The target is a PadR family transcriptional regulator from Thermoprotei.

Target sequence, possibly one domain of the protein, numbered sequentially: MTLREEPPLRRLKKKTGVECLWIYILAYLKSRDRYPYEIIHIIREKHGFDPGLVLPYVVFKKLEKANYVVSKTIGNRKYYSITDKGRRLLEDGLKYLEELVNSLKEAD

Starting binder, a nanobody, also numbered sequentially along the chain: QVQLVESGGGLVQAGGSLRLSCAASGFTFSEKNMYWYRQAPGKEREWVAAIDSNGRIKEYADSVKGRFTISRDNAKNTVYLQMNSLKPEDTAVYYCYVFLYGSYWGQGTQVTVSA

Structure prediction before any mutation:
């Protein structure tokens, strides 16, 4: 079901979507190396938002600078691989989100 | 109804040029990023080029940089792909693409580059 366009929910989707792009990138590098437009296409199809033309590359560069991913050129494509540090960051992010959701569901 | 209709494909010799067009309707074209993809026989569909809504930002796959140019005419609701210095590995069906509330693809246009 398409989510409603209530302003607070729209903001939540933005904050957990395009503004939190790093977790999507790491998640789709978890099982195999990929080039950026492959990941961008997956995000559009699976998560229903378009990250745009510029922001994803800024995020890839920041992740690489912090050694959460590394890159190599194969032919004319720049492929990214997740590092062990990146895997730990992804696991920590997913744990944080899971614990947050459970806590909010149990609020009195 | 969203429609994307590609044209301009054909047979060309290596080193040649082609210009693809994609006529768009059923959405506010001037507000959307537009994309070209291609699919060679037996291969996965791959991204080729992208252009932002006002045409200021253009991005290309490494395999086509310097040879292909994406452009758009918002008055005609049309996106273009100028393909120069064509190589046999550019042989594919070329697709126009837009994301709205989901993915929309054209039917594609065949480009065949002979040695």
């Amino acid at each position: 079901m398409t989510l409603r366009e209530e302003p607070p929910l729209r903001r939540l989707k933005k904050k957990t979507g395009v503004e939190c792009l790093w977790i999507y990138i790491l998640a789709y590098l978890k099982s195999r190396d990929r080039y950026p437009y492959e990941i961008i296409h997956i995000i559009r199809e699976k998560h229903g938002f378009d990250p745009g033309l510029v922001l994803p590359y800024v995020v890839f560069k920041k992740l690489e600078k912090a050694n959460y991913v590394v890159s190599k050129t194969i032919g004319n494509r720049k492929y990214y691989s997740i590092t062990d540090k990146g895997r730990r960051l992804l696991e920590d992010g997913l744990k944080y989100l899971e614990e947050l959701v459970n806590s909010l569901k149990e609020a009195d | 109804q969203v429609q994307l209709v590609e044209s301009g494909g054909g047979l060309v010799q290596a080193g040649g040029s082609l210009r693809l067009s994609c006529a768009a309707s059923g959405f506010t074209f001037s507000e959307k990023n537009m994309y070209w993809y291609r699919q060679a026989p037996g291969k996965e569909r791959e991204w080729v080029a992208a252009i932002d809504s006002n045409g200021r930002i253009k991005e290309y796959a490494d395999s086509v940089k310097g040879r292909f140019t994406i452009s758009r005419d918002n008055a005609k609701n049309t996106v273009y792909l100028q393909m120069n210095s064509l190589k046999p590995e550019d042989t594919a069906v070329y697709y126009c693409y837009v994301f709205l509330y989901g993915s929309y693809w054209g039917q594609g246009t065949q480009v065949t580059v002979s040695a």

No measured affinities stand behind the binding labels below; the structures and the outcomes alike are computed predictions.

## Round 1: positions 50, 57 and 99

The substitutions are Ala50Ile and Ile57Arg in CDR2 and Phe99Val in CDR3. This triple variant is annotated as affinity-lowering, a prediction that leaves the starting design as the template. There, Ala50 and Ile57 both rest against the target's Leu53, Ile57 also touches its Val54, and Phe99 covers Arg44, Gly48, Phe49 and Asp50. The variant has no reliable modelled pose, so its new contacts can't be read. One possible reason is that Arg57 sets a charge against nonpolar Leu53 and Val54, but three changes arrive together and none can be singled out.

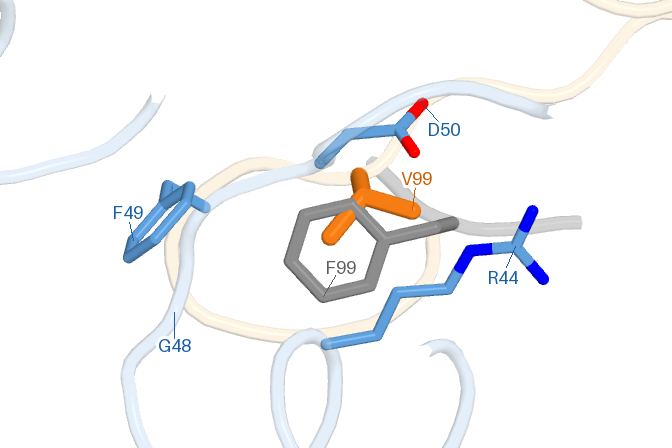
Phe99Val beside the target's Arg44, Gly48, Phe49 and Asp50, with the old side chain in gray, the new one in orange and target residues in blue. These views use one predicted model apiece and draw its polar contacts as dashes; the text counts only contacts that most of the models share.

## Round 2: positions 50, 52 and 101

The substitutions are Ala50Pro and Asp52Ser in CDR2 and Tyr101Asp in CDR3. With them in place, predicted binding rises, and this variant becomes the template. Pro50 keeps the contact with the target's Leu53 and adds one with its Tyr37. Residue 52 only grazes Leu53 before and after, and residue 101 has no lasting contact either way. Elsewhere, the binder's Tyr37 and Trp47 now meet the target's His41, and Glu59 meets its Tyr37, while hydrogen bonds from Tyr97 to Arg44 and from Ser103 to Glu45 disappear, as does Asp62's contact with Asn76. The extra nonpolar surface of proline may help, though the round doesn't isolate it.

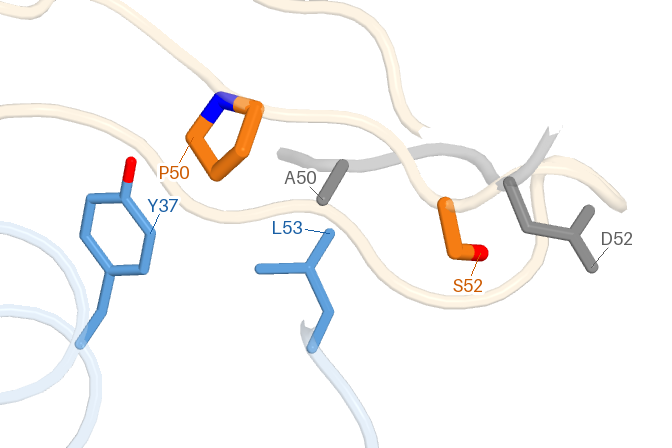
Ala50Pro and Asp52Ser near the target's Tyr37 and Leu53.

## Round 3: position 54

The substitution is Asn54Gly, in CDR2. In this binder it isn't expected to alter binding noticeably, so the template stays as it is. Neither the asparagine nor the glycine makes a lasting contact with the target. Removing a side chain that touches nothing would plausibly cost little, and the prediction agrees.

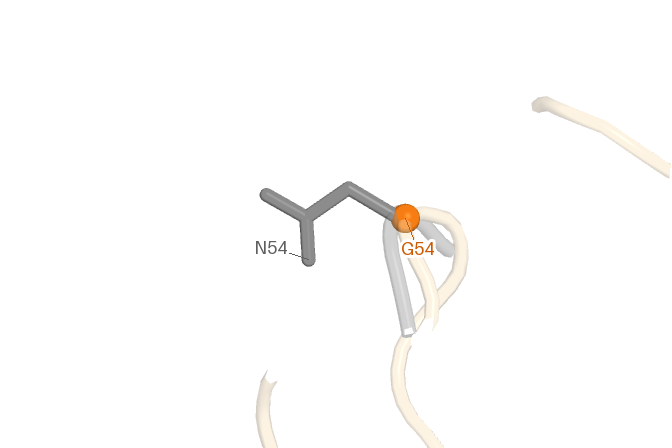
Asn54Gly in CDR2, with no target residue close enough to be drawn.

## Round 4: positions 50, 57 and 97

The substitutions are Pro50Leu and Ile57Trp in CDR2 and Tyr97Asp in CDR3. Within the binder, this combination sharply decreases the predicted affinity for the target, and the template is kept. In the template, Pro50 touches the target's Tyr37 and Leu53, Ile57 sits on Leu53 and Val54, and Tyr97 lies against Arg44. The variant's pose is too uncertain to show what replaces these contacts. Tryptophan is much larger than isoleucine and may not fit at position 57, but the other two changes could equally be to blame.

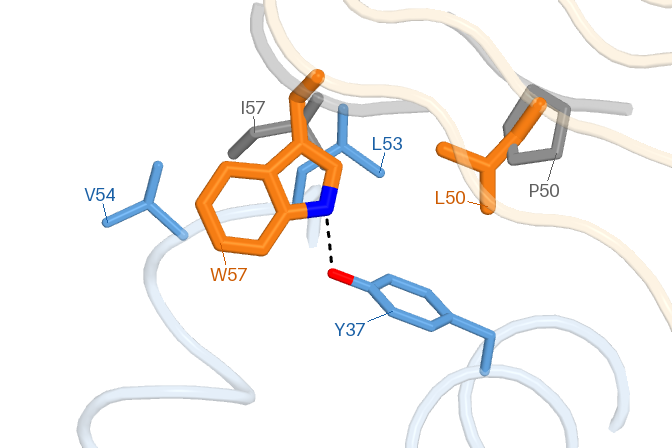
Pro50Leu and Ile57Trp near the target's Tyr37, Leu53 and Val54.

## Round 5: positions 97, 99 and 104

The substitutions are Tyr97Ser, Phe99Trp and Tyr104Arg, all in CDR3. Checked computationally, the trio looks like a binder upgrade, and it becomes the template. Ser97 gives up the tyrosine's contact with the target's Arg44. Trp99 covers the same four residues as Phe99 did: Arg44, Gly48, Phe49 and Asp50. Residue 104 has no lasting contact before or after. In CDR2, Ser52 now packs against Leu53 and Glu59 reaches the target's Tyr35, while the binder's Tyr35 loses its hydrogen bond to Asp50. The larger aromatic surface of tryptophan may contribute, but its effect isn't separated from the others.

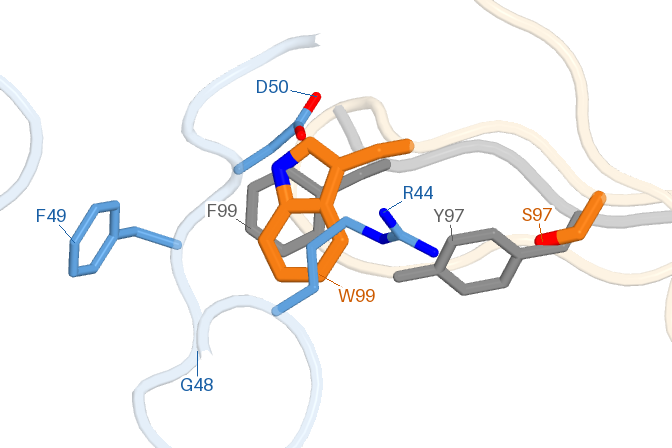
Tyr97Ser and Phe99Trp near the target's Arg44, Gly48, Phe49 and Asp50.

## Round 6: positions 50, 51 and 59

The substitutions are Pro50Val, Ile51Phe and Glu59Leu, all in CDR2. It is this triple variant whose binding is assessed here, and that binding is predicted to be far weaker than the template's, which therefore stands. In the template, Pro50 touches the target's Tyr37 and Leu53, Ile51 only skims Leu53, and Glu59 lies against Tyr35 and Tyr37 while forming a salt bridge with Arg77. No dependable pose exists for the variant. Uncharged leucine can't form that salt bridge, which may account for part of the drop, but the round doesn't divide the blame.

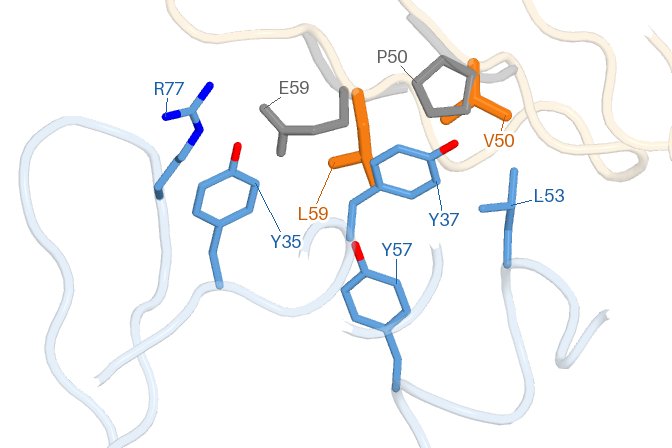
Pro50Val and Glu59Leu, with the variant laid onto the earlier design's pose, near the target's Tyr35, Tyr37, Leu53, Tyr57 and Arg77.

## Round 7: position 97

The substitution is Ser97Asn, in CDR3. The variant is annotated as affinity-enhancing, again a prediction, and becomes the template. Ser97 has no lasting contact with the target, whereas Asn97 forms a hydrogen bond with its Arg44. The binder's Tyr35 also gains hydrogen bonds to Arg44 and Asp50. Because this is the only change, the predicted gain belongs to it. The likely reason is that asparagine's longer polar side chain reaches an arginine that serine leaves alone.

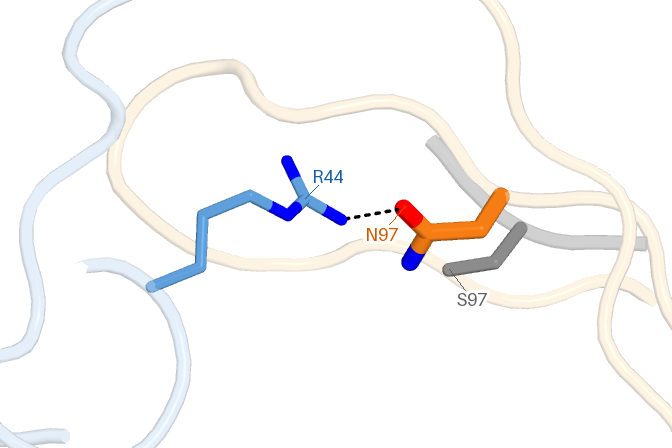
Ser97Asn beside the target's Arg44.

## Round 8: positions 33, 102 and 103

The substitutions are Asn33Ser in CDR1, with Gly102Arg and Ser103Ala in CDR3. With all three in place, predicted binding rises, and the variant becomes the template. Ser33 keeps the asparagine's contact with the target's Leu53. Arg102 lies against Thr2, where glycine touched nothing, and Ala103 drops a marginal contact with Arg44. Ile57 also picks up the target's Tyr57. The long arginine side chain may help by reaching a part of the target that was previously untouched, though no single change can claim the gain.

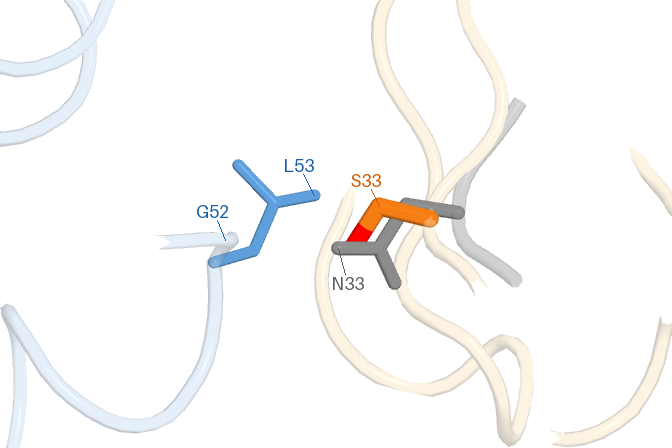
Asn33Ser near the target's Gly52 and Leu53.

## Round 9: positions 33, 97 and 102

The substitutions are Ser33Val in CDR1, with Asn97Asp and Arg102Tyr in CDR3. In this binder, the trio is predicted to reduce binding severely, so the template is unchanged. The template's Ser33 packs against the target's Leu53, Asn97 hydrogen-bonds to Arg44, and Arg102 touches Thr2. The variant can't be placed with confidence, so the fate of those contacts is unknown. Valine is bulkier than serine and may crowd position 33, but that is only one of three candidates.

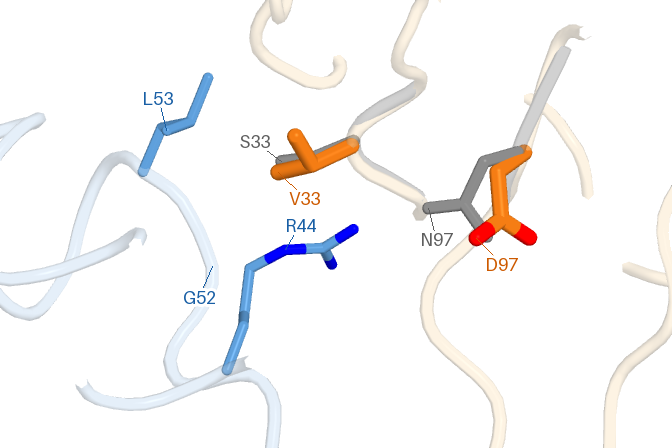
Ser33Val and Asn97Asp, with the variant laid onto the earlier design's pose, near the target's Arg44, Gly52 and Leu53.

## Round 10: positions 33, 57 and 59

The substitutions are Ser33Met in CDR1, with Ile57Trp and Glu59Gln in CDR2. Within the binder, they greatly decrease the predicted affinity for the target, and the template holds. Before the change, Ser33 meets the target's Leu53, Ile57 meets Leu53, Val54 and Tyr57, and Glu59 pairs with Arg77 while touching Tyr35 and Tyr37. Afterwards no trustworthy pose remains. Glutamine is close to glutamate in size but carries no charge, so loss of the salt bridge is a reasonable suspect, unproven among three changes.

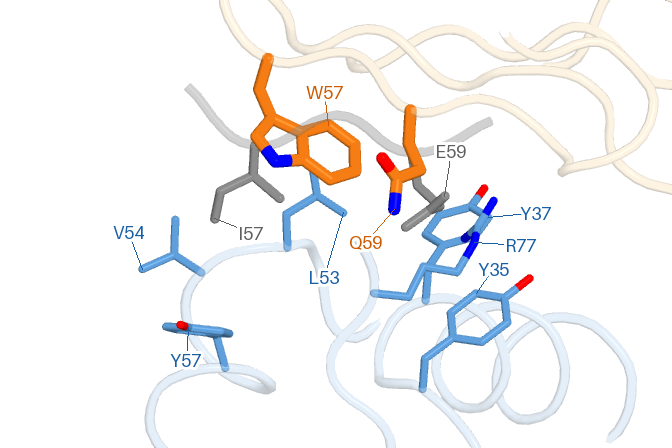
Ile57Trp and Glu59Gln near the target's Tyr35, Tyr37, Leu53, Val54, Tyr57 and Arg77.

## Round 11: position 97

The substitution is Asn97Asp, in CDR3. Checked computationally on its own, it looks like a binder downgrade, and the template remains. The modelled contact changes from a hydrogen bond with the target's Arg44 to a salt bridge with the same residue. Opposite charges would normally seem a good match, so the contacts don't explain this result. The lesson is a modest one: a salt bridge in a model doesn't guarantee a better prediction.

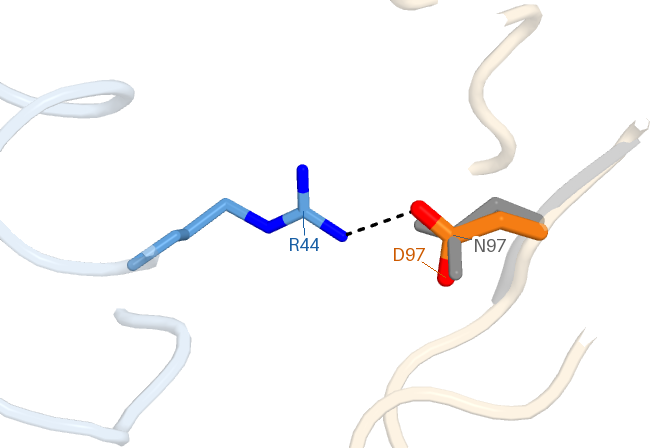
Asn97Asp beside the target's Arg44.

## Round 12: position 52

The substitution is Ser52Val, in CDR2. It is this single variant whose binding is assessed here, and that binding is predicted to be far weaker than the template's, so nothing is carried forward. Ser52 packs against the target's Leu53, and the valine variant yields no pose worth reading. Since Leu53 is nonpolar, a clash of polarity is an unlikely cause. Valine's extra bulk in a close-packed spot is a more plausible one.

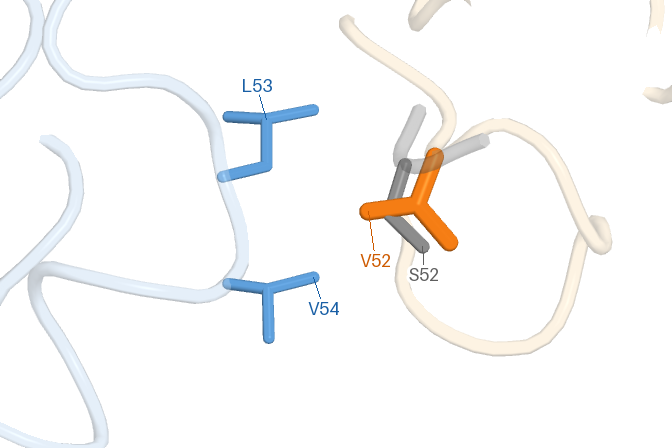
Ser52Val near the target's Leu53 and Val54.

## Round 13: positions 50, 59 and 101

The substitutions are Pro50Gly and Glu59Lys in CDR2 and Asp101Asn in CDR3. This variant is annotated as strongly affinity-lowering, by prediction, and the template is retained. The binder shifts on the target. Gly50 only grazes Leu53 and loses Tyr37, Lys59 rests on Leu53 in place of the tyrosines and Arg77, and Asn101 just brushes Gly48. The binder's Tyr35 loses its contacts with Tyr37 and its hydrogen bond to Arg44, and Ser52 leaves Leu53. Asp62 now touches Arg77 and Trp99 touches Arg44, without rescuing the prediction. Lysine shares arginine's positive charge, which may push residue 59 away from Arg77, though the other changes may matter too.

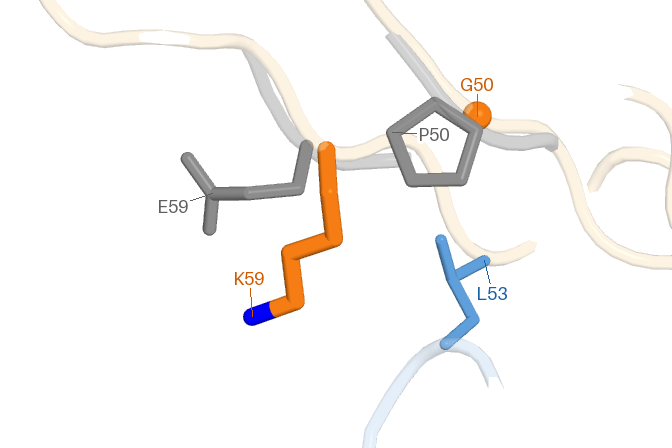
Pro50Gly and Glu59Lys near the target's Leu53, with the old binder laid onto the new pose.

## Round 14: position 59

The substitution is Glu59Ala, in CDR2. With it in place, predicted binding falls steeply, and the template stays. Ala59 still touches the target's Tyr37 but loses Tyr35 and the salt bridge with Arg77, and nearby Ile57 lets go of Tyr57. This is a single change, so the predicted loss can be assigned to it. The missing negative charge opposite Arg77 is the likeliest reason.

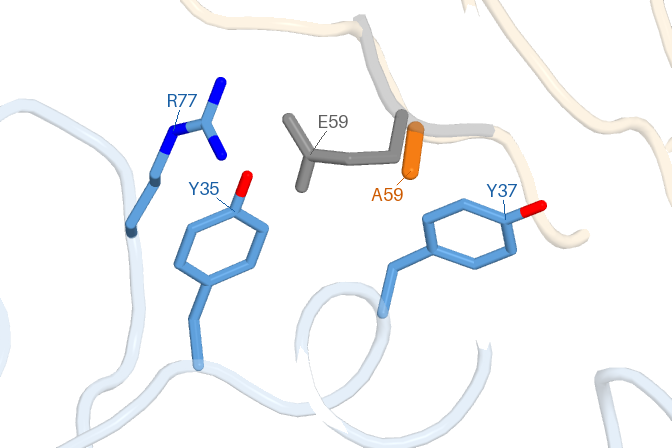
Glu59Ala near the target's Tyr35, Tyr37 and Arg77.

## Round 15: positions 35, 52 and 102

The substitutions are Tyr35Arg in CDR1, Ser52Arg in CDR2 and Arg102His in CDR3. In this binder, they are predicted to reduce binding drastically, and the template is kept. The binder's Tyr35 packs on the target's Tyr37 and Arg44 and hydrogen-bonds to Arg44 and Asp50; Ser52 meets Leu53, and Arg102 meets Thr2. The variant's own contacts can't be trusted. Arg35 would bring a positive charge up to positive Arg44, a likely source of repulsion, but the round doesn't test it alone.

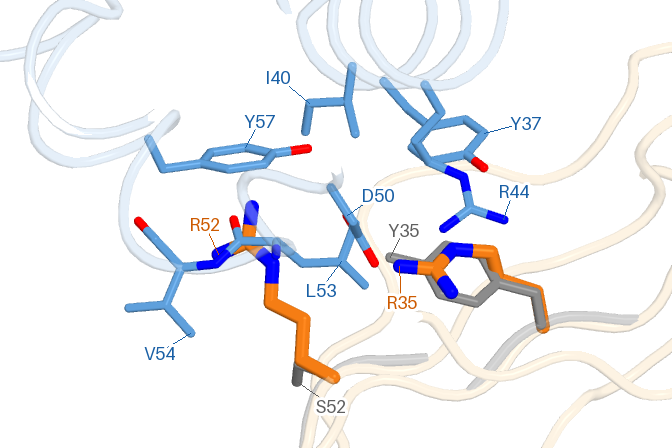
Tyr35Arg and Ser52Arg, with the variant laid onto the earlier design's pose, near the target's Tyr37, Ile40, Arg44, Asp50, Leu53, Val54 and Tyr57.

## Round 16: positions 33, 50 and 97

The substitutions are Ser33Asn in CDR1, Pro50Ala in CDR2 and Asn97Tyr in CDR3, each restoring the starting design's residue. Within the binder, they decrease the predicted affinity for the target by a large margin, so the template stands. It stands to lose Ser33's contact with Leu53, Pro50's with Tyr37 and Leu53, and Asn97's hydrogen bond to Arg44, but no firm pose shows which are actually lost. Alanine offers less nonpolar surface than proline, a possible factor. Residues that served the starting design needn't suit the improved one.

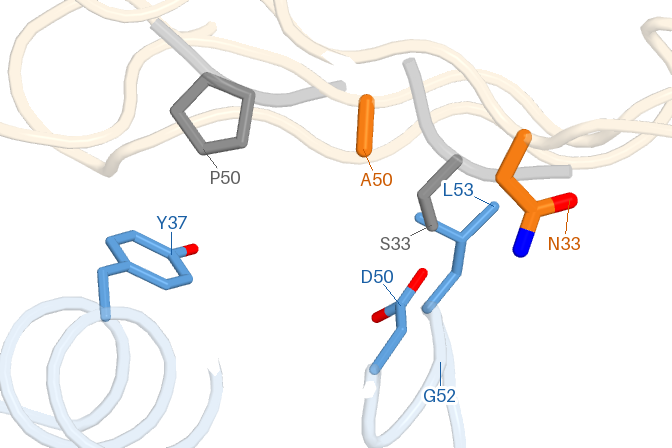
Ser33Asn and Pro50Ala near the target's Tyr37, Asp50, Gly52 and Leu53.

## Round 17: position 101

The substitution is Asp101His, in CDR3. Checked computationally, it looks like a wash, and the template is unchanged. Neither aspartate nor histidine makes a lasting contact with the target. With nothing at the interface to gain or lose, a neutral prediction is unsurprising.

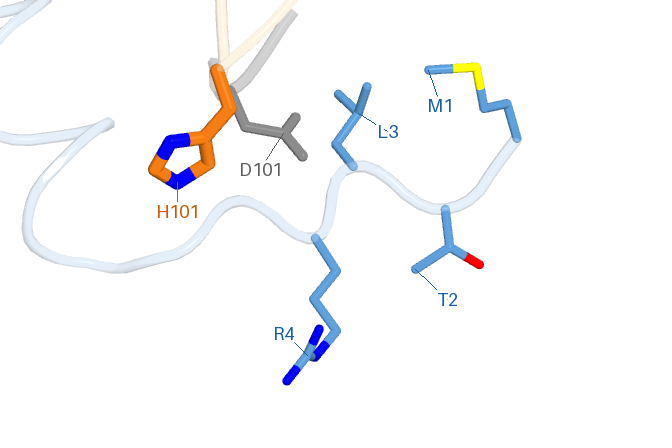
Asp101His near the target's Met1, Thr2, Leu3 and Arg4.

## The final design

The best design is the one from round 8, predicted to bind far better than the starting nanobody.

Final binder: QVQLVESGGGLVQAGGSLRLSCAASGFTFSEKSMYWYRQAPGKEREWVAPISSNGRIKEYADSVKGRFTISRDNAKNTVYLQMNSLKPEDTAVYYCNVWLDRARWGQGTQVTVSA

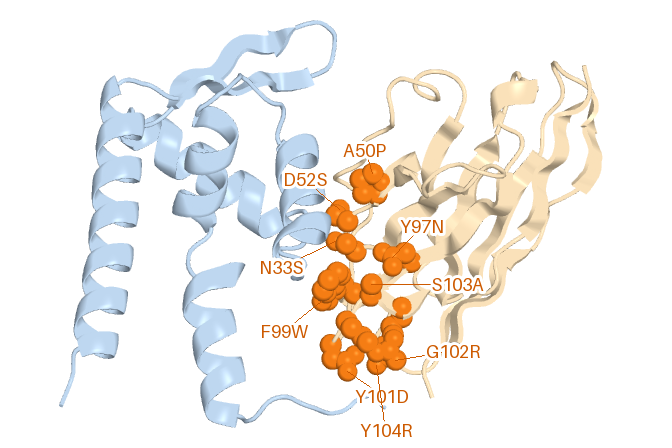
The whole final complex, with the target in pale blue, the binder in pale orange and the side chains that differ from the start as orange spheres.

## What this target wants from a binder

The predictions favor a negative charge at position 59, facing the target's Arg77. Glutamate is the only residue there that holds up: alanine alone costs a great deal, and leucine, glutamine and lysine all appear in losing combinations.

Around the target's Leu53, they favor compact side chains. Keep serine at 52, where valine alone is strongly unfavorable and arginine fails in company. Serine at 33, proline at 50 and isoleucine at 57 belong to the best design, and every replacement tried there since has lost, though always alongside other changes.

Near Arg44, favor a neutral polar residue at 97. Asparagine beats both serine and aspartate in single changes. Keep the binder's Tyr35, which meets Arg44 and Asp50; arginine there looks risky but was never tested alone. At 99, a broad aromatic side chain suits the surface formed by Gly48, Phe49 and Asp50, with tryptophan present in the best design. Arginine at 102 adds a contact with Thr2, of unproven separate value.

Positions 54 and 101 touch little and tolerate the single changes tried, so they offer freedom more than affinity. Above all, avoid bulk beside Leu53, and avoid losing the negative charge opposite Arg77.